The target was a reverse transcriptase zinc-binding domain-containing protein from Artemisia annua: MRWGIQSVNRCYLCYNKAEDLDHLLFQCQFATEIWGKIKSLAEISGQGNNCNETINDMVNAGNGNNIMSVVRRLLLAAFVYNIWKERNGRIFRDVARSCEDVFKGMVETVKTRLMNLTVKDSVVVRRMERTGLLASGYQ

The starting design was a 72-residue minibinder: DPSEEIKKYMKKIKKIKKSIGKIFESLMHMQDDADDGDDGAKSIFEAFKEFLKLMEELMKLQAELEELIKSS

Folding the sequences together gives this model.
């Protein structure tokens, strides 16, 4: 048996700890900078630092059919997917993006999805226009 | 044969990557049909948990493949 095999994959976003899903998404310095911006944008106040706790924070912030709950769920899905894509880009393509570029990209994905949803549902369009959610929530 | 086992891992990883992409697209579109509130929203979080589960499985397979390559 050969010694010296380094089987521990360090997180490719921060290089500070061994990689697992809870770290990658909600404990990593790179990911938590982005998630912090999303929590501010979507008015999520919890302090969860793993997948289960973060899902609970989402439920506690609001979990219905109102536009804000929809935005929160879309942002969470986009966040998870885009952090995963950034990790893969760094590992397999040696291409890295900044926190700001990743954040901007996921916000644009959610904006595009909300516009498409708006076109398909006139009730949702009226709610979004009255709330001003997209214009006021992204500053 | 390490080459054959590497090919098996790469095939499985490719399949799971496609499944992750499909679930992501499904999650982005599930809001279209949410008209009852609580039941629809609960179903979305169950789908989200499955999304996370597949990502975790993929991370594990990628780590095992990397170890196989280093040791071959």
């Amino acid at each position: 048996m050969r010694w010296g095999i380094q089987s521990v994959n360090r997180c490719y976003l921060c290089y500070n700890k061994a990689e697992d899903l809870d770290h990658l998404l909600f404990q990593c310095q790179f990911a938590t900078e982005i998630w912090g911006k999303i929590k501010s944008l979507a008015e999520i106040s919890g302090q969860g630092n793993n997948c289960n706790e973060t899902i609970n924070d989402m439920v506690n912030a609001g979990n219905g059919n109102n536009i804000m709950s929809v935005v929160r769920r879309l942002l969470l899905a986009a966040f998870v997917y885009n952090i995963w894509k950034e990790r893969n880009g760094r590992i397999f393509r040696d291409v890295a993006r900044s926190c700001e570029d990743v954040f901007k990209g996921m916000v644009e994905t959610v904006k595009t999805r909300l516009m498409n949803l708006t076109v398909k549902d006139s009730v949702v369009v009226r709610r979004m226009e009255r709330t001003g959610l997209l214009a006021s929530g992204y500053q | 044969d390490p080459s054959e086992e590497i090919k098996k891992y790469m095939k499985k990883i490719k399949k799971i990557k496609k499944s992750i992409g499909k679930i992501f697209e499904s999650l982005m579109h599930m809001q279209d049909d949410a008209d009852d509130g609580d039941d629809g929203a609960k179903s979305i979080f169950e789908a989200f948990k499955e999304f996370l589960k597949l990502m975790e499985e993929l991370m594990k397979l990628q780590a095992e493949l990397e170890e196989l390559i280093k040791s071959s």

The site was a mostly helical surface, where the target's L21, I55, L74, A77, V80, Y81 and W84 offered nonpolar contacts and its R73, R87 and R113 supplied charge. Two binder helices lay against it. Every structure and binding effect here is a model's prediction, presumably a reasonable guess but never a measurement.

Each step was made on the template, meaning the best design so far. Residues belong to the binder unless marked as the target's.

## Step 1: position 55

With M to I at position 55, computed binding went up. The methionine, in the second helix, had touched the target's V80, Y81 and W84. Isoleucine kept W84 and reached the target's L21, as did neighbouring E56. A compact, branched hydrophobe probably fitted this spot better. The variant became the template.

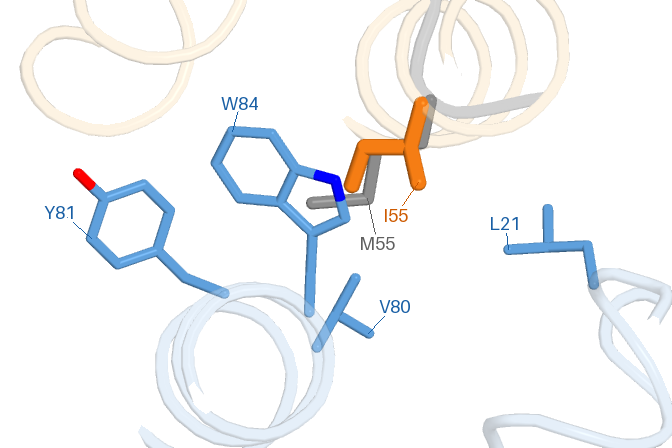
M to I at position 55 beside the target's L21, V80, Y81 and W84, with the old side chain gray, the new one orange and target residues blue. Dashes in these pictures mark polar contacts in a single prediction; the text follows the consensus of the predictions, so the two can differ.

## Step 2: positions 52, 59 and 60

L to N at position 52, M to H at position 59 and K to Q at position 60 together scored far below the template. The variant could not be placed reliably on the target. L52 had lain against the target's L21, C51 and V80, and M59 against its E19, D20, L21 and L24, while K60 had no consistent partner. Making two nonpolar contacts polar at once was the likely cost.

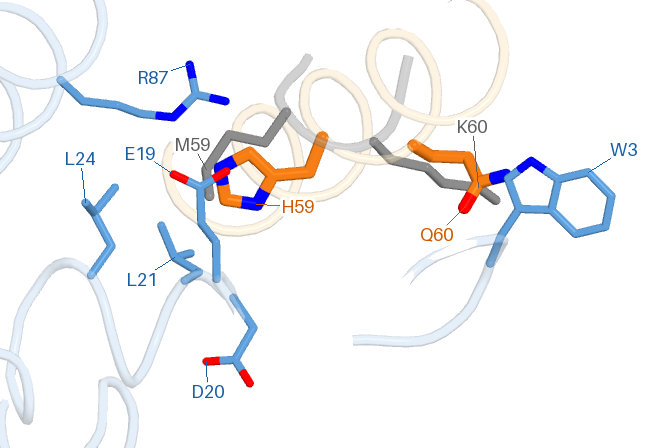
M to H at position 59 and K to Q at position 60, overlaid on the earlier pose near the target's E19, D20, L21 and L24.

## Step 3: positions 48 and 56

The pair F to L at position 48 and E to Q at position 56 was expected to reduce affinity. F48 had spanned the target's I55, L76, A77 and V80, but leucine reached only A77. Position 56 touched the target's L21 either way, so suspicion fell on the lost ring.

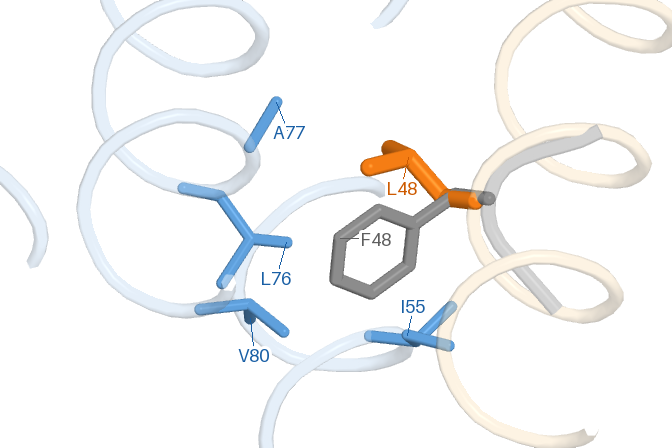
F to L at position 48, with the target's I55, L76, A77 and V80.

## Step 4: positions 17 and 66

Computed binding rose with K to E at position 17 and E to F at position 66. K17, in the first helix, had only grazed the target's W84, whereas glutamate rested against it. E66 had brushed the target's Y12, and phenylalanine instead met the target's F92, plausibly burying more nonpolar surface. Their shares could not be separated, and both entered the template.

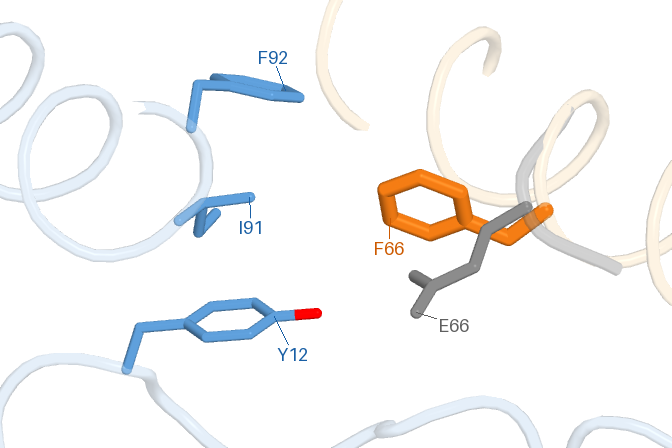
E to F at position 66, with the target's Y12, I91 and F92.

## Step 5: positions 45 and 48

F to Q at position 45 plus F to S at position 48 sent computed binding sharply down. F45 had covered the target's I55, M58, V59, N63 and R73, of which glutamine kept only I55. Serine held none of F48's contacts. These smaller, polar side chains presumably left the hydrophobic patch around the target's I55 poorly covered.

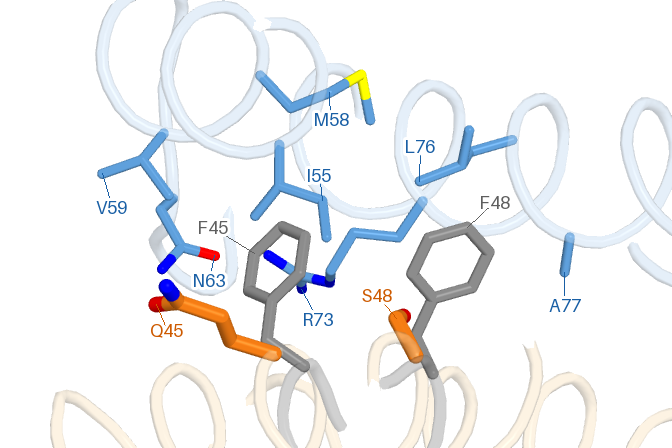
F to Q at position 45 and F to S at position 48, near the target's I55, V59, R73 and L76.

## Step 6: positions 21, 49 and 58

A variant with G to P at position 21, K to F at position 49 and L to D at position 58 scored above the template and replaced it. Proline settled against the target's Y81, which glycine had hardly reached. Phenylalanine offered the target's I55 a ring in place of a charged chain. Aspartate traded leucine's packing on the target's W84 for a hydrogen bond, and E17 gained one to the target's N88. Any of these could have helped.

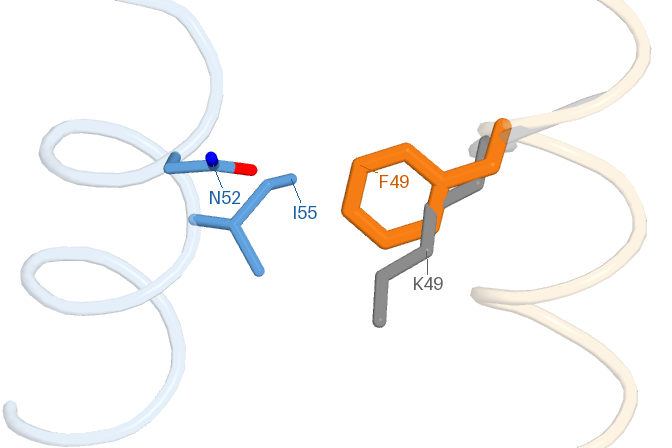
K to F at position 49, with the target's N52 and I55.

## Step 7: positions 17 and 62

E to I at position 17 and Q to M at position 62 left computed binding about level, so the template stayed. Hydrogen bonds from E17 to the target's N88, and from Q62 to its R87 and N88, disappeared. In exchange, isoleucine added the target's F92, methionine added its I91, and D58 formed a salt bridge with its R87. Gains and losses apparently cancelled.

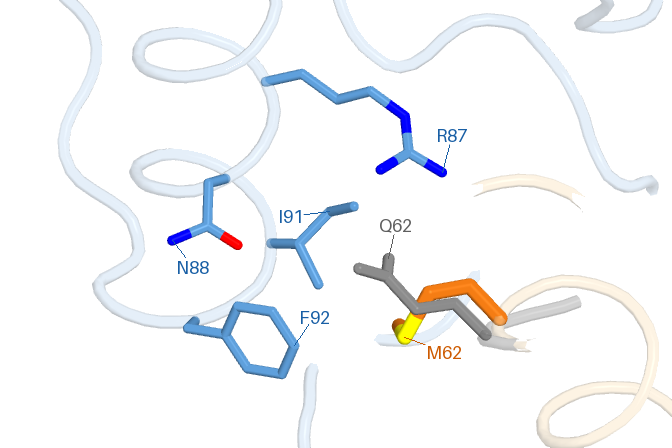
Q to M at position 62, with the target's R87, N88, I91 and F92.

## Step 8: positions 24, 45 and 66

Combining F to W at position 24, F to N at position 45 and F to W at position 66 was expected to reduce affinity. W24 kept the same partners, the target's A77, A78, Y81 and T109. N45 lost the target's I55 and V59, and W66 left the target's I91 and F92 for its W3, G4 and V8. Stripping the ring from position 45 was one plausible cause.

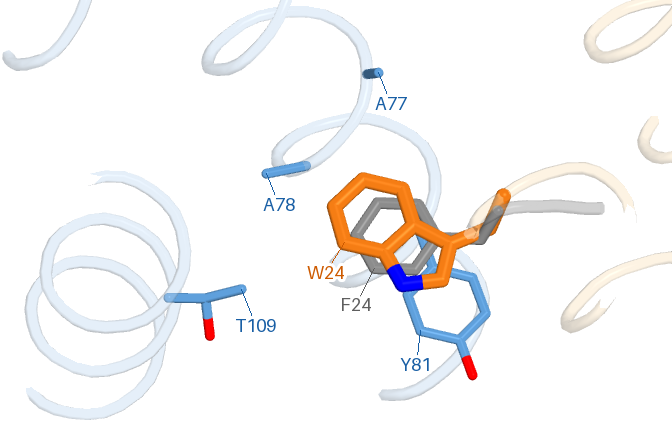
F to W at position 24, with the target's A77, A78, Y81 and T109.

## Step 9: positions 32 and 55

Computed binding fell steeply with D to N at position 32 and I to Y at position 55. In the binder's loop, asparagine gave up the salt bridge to the target's R113. Tyrosine kept the target's L21 and W84, adding V80 and a hydrogen bond to the W84 backbone. Those contacts did not explain the drop, though the larger ring may have been awkward to accommodate.

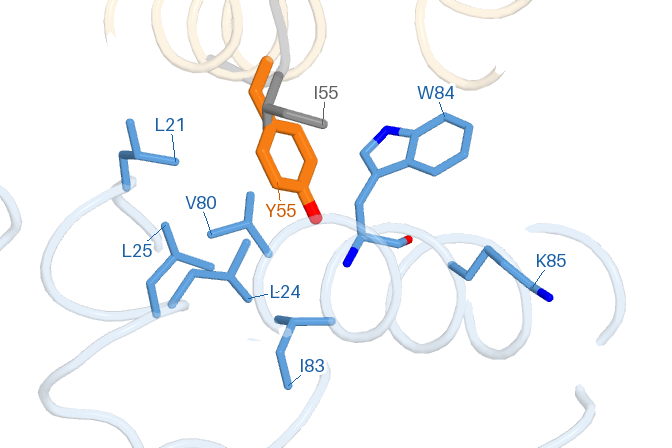
I to Y at position 55, with the target's L21, V80 and W84.

## Step 10: position 56

E to D at position 56 scored about even with the template and was not kept. Both acids touched the target's L21, suggesting that the extra length mattered little.

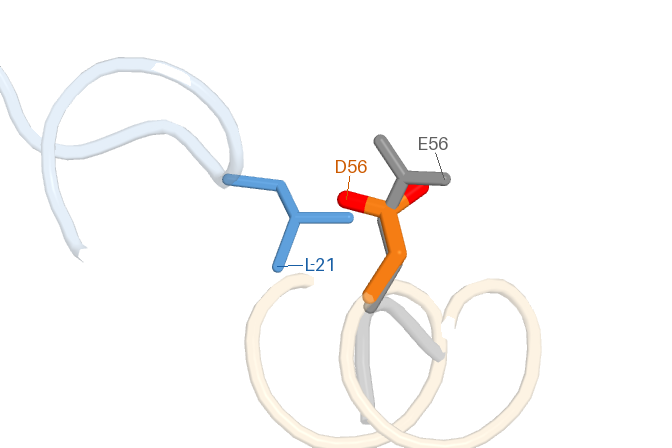
E to D at position 56, beside the target's L21.

## Step 11: positions 17, 24 and 35

No clear change in predicted affinity followed E to Q at position 17, F to L at position 24 and D to E at position 35. Q17 stayed on the target's W84 without bonding to N88. L24 held the target's A77 and Y81 but lost A78 and T109, while position 35 still only skimmed the target's N65. M28 picked up the target's A78, perhaps compensating. The template stood.

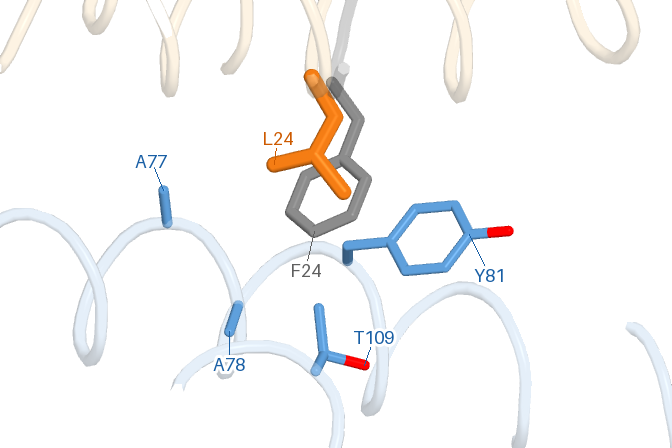
F to L at position 24, with the target's A77, A78, Y81 and T109.

## Step 12: positions 49, 51 and 52

With F to Y at position 49, F to I at position 51 and L to M at position 52, computed binding held roughly steady. Tyrosine kept the target's I55 and hydrogen-bonded to its N52. F51 had rested on the target's V80 and Y81, but isoleucine scarcely reached V80. Methionine exchanged the target's L21 for F26, keeping C51 and V80. These largely hydrophobic swaps seemed tolerated, but none was carried forward.

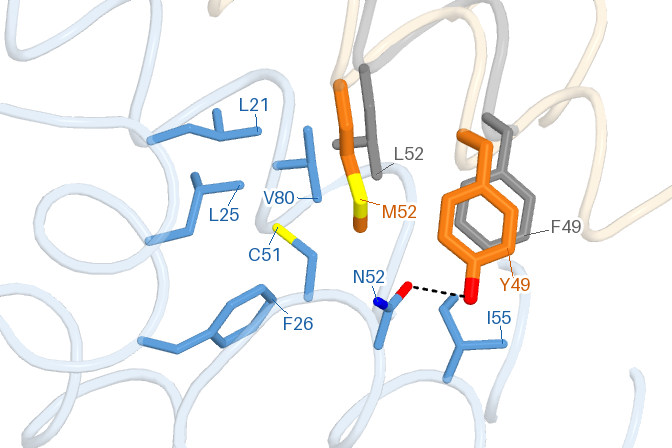
L to M at position 52 and F to Y at position 49, near the target's F26, C51, N52, I55 and V80.

## Step 13: positions 21, 32 and 52

P to A at position 21, D to K at position 32 and L to T at position 52 scored on a par with the template, which remained. A21 and T52 made only faint contact with their former partners, and K32 lost both the salt bridge to the target's R113 and the contact with L117. The contacts did not explain this tolerance. A dispensable salt bridge would, however, point to tyrosine as the problem in step 9.

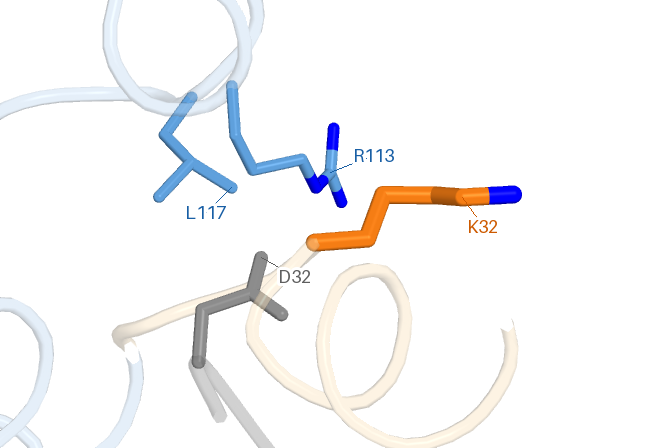
D to K at position 32 near the target's R113 and L117, with the old binder overlaid on the new pose.

## Step 14: position 55

On its own, I to D at position 55 was expected to reduce affinity greatly. Aspartate lost the target's L21 and W84, the pose shifted, and F24 slipped off the target's A78 and T109. Burying a charge between those two hydrophobic side chains was probably too costly.

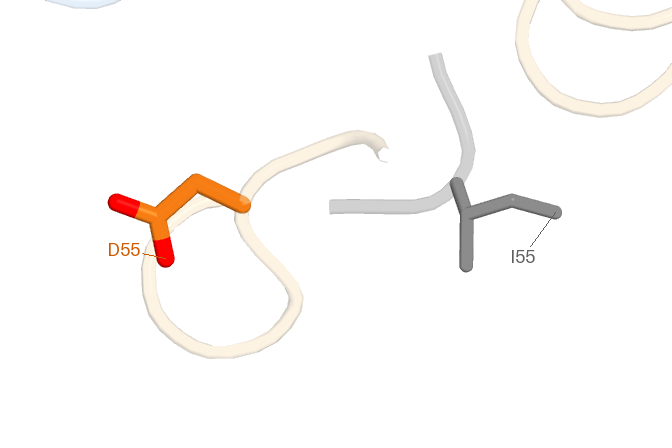
I to D at position 55, with the old binder overlaid on the new pose and no target residue near enough to draw.

## Step 15: positions 35, 45 and 51

Computed binding went far down with D to E at position 35, F to N at position 45 and F to K at position 51. N45 replaced broad packing with a hydrogen bond to the target's N63, and K51 lost the target's V80 and Y81. E35 had no stable partner, but that edit had been tolerated in step 11, making the two lost rings likelier causes.

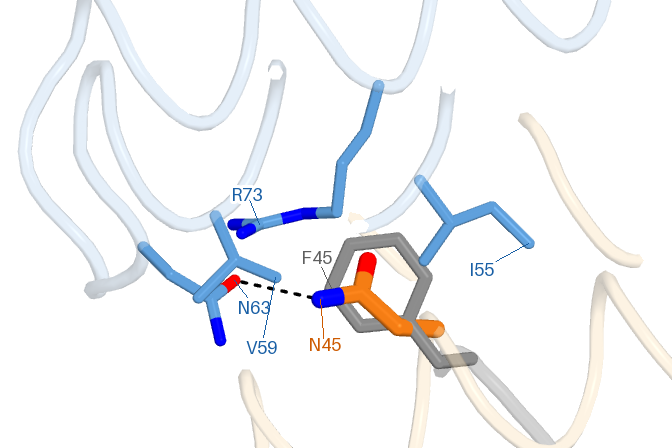
F to N at position 45, with the target's I55, V59, N63 and R73.

## Step 16: positions 24 and 55

F to M at position 24 with I to A at position 55 scored far below the template. M24 kept only the target's A77 and Y81, much as leucine had without penalty in step 11. A55 still touched the target's L21 and W84, but may have been too small to fill the space.

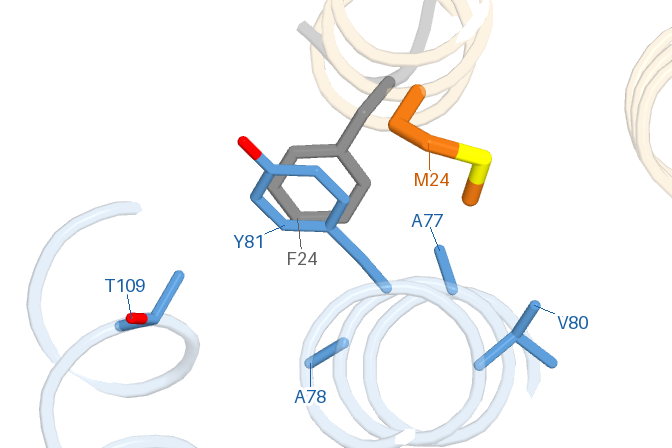
F to M at position 24, with the target's A77, A78, V80, Y81 and T109.

## What the predictions favored

The best design carried the edits of steps 1, 4 and 6, and scored far above the start with a confidently modelled interface: DPSEEIKKYMKKIKKIEKSIPKIFESLMHMQDDADDGDDGAKSIFEAFFEFLKLIEEDMKLQAELFELIKSS

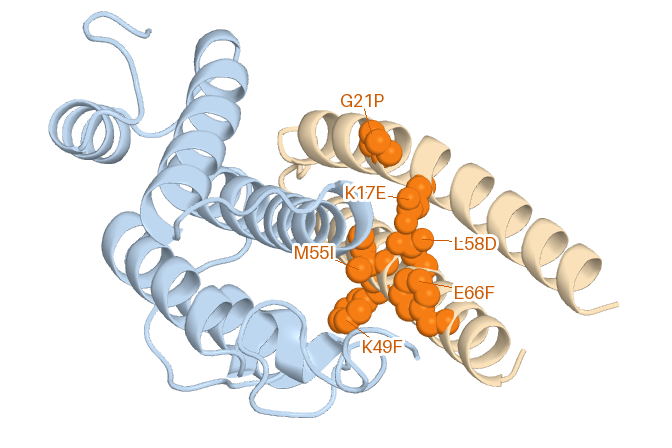
The final complex, with the target pale blue, the binder pale orange and side chains that differ from the start as orange spheres.

The clearest preference was for a medium-sized hydrophobe at binder position 55, against the target's L21 and W84. Isoleucine beat methionine, aspartate was strongly disfavored, and tyrosine and alanine appeared only in variants with much weaker predicted binding.

The predictions also favored phenylalanine at positions 45 and 48, over the target's I55, V59, L76 and V80. Every variant replacing either scored lower, although always alongside other edits. Positions 24 and 51, near the target's Y81, seemed to want hydrophobes but not necessarily rings. M59 and F66 looked worth keeping for their contacts around the target's L21 and F92, respectively, on less direct evidence.

Positions 17, 32, 56 and 62 appeared more forgiving, and individual hydrogen bonds or salt bridges could be lost at little predicted cost. The main things to avoid were charge at position 55 and trading the broad nonpolar contacts of the second helix for small or polar side chains.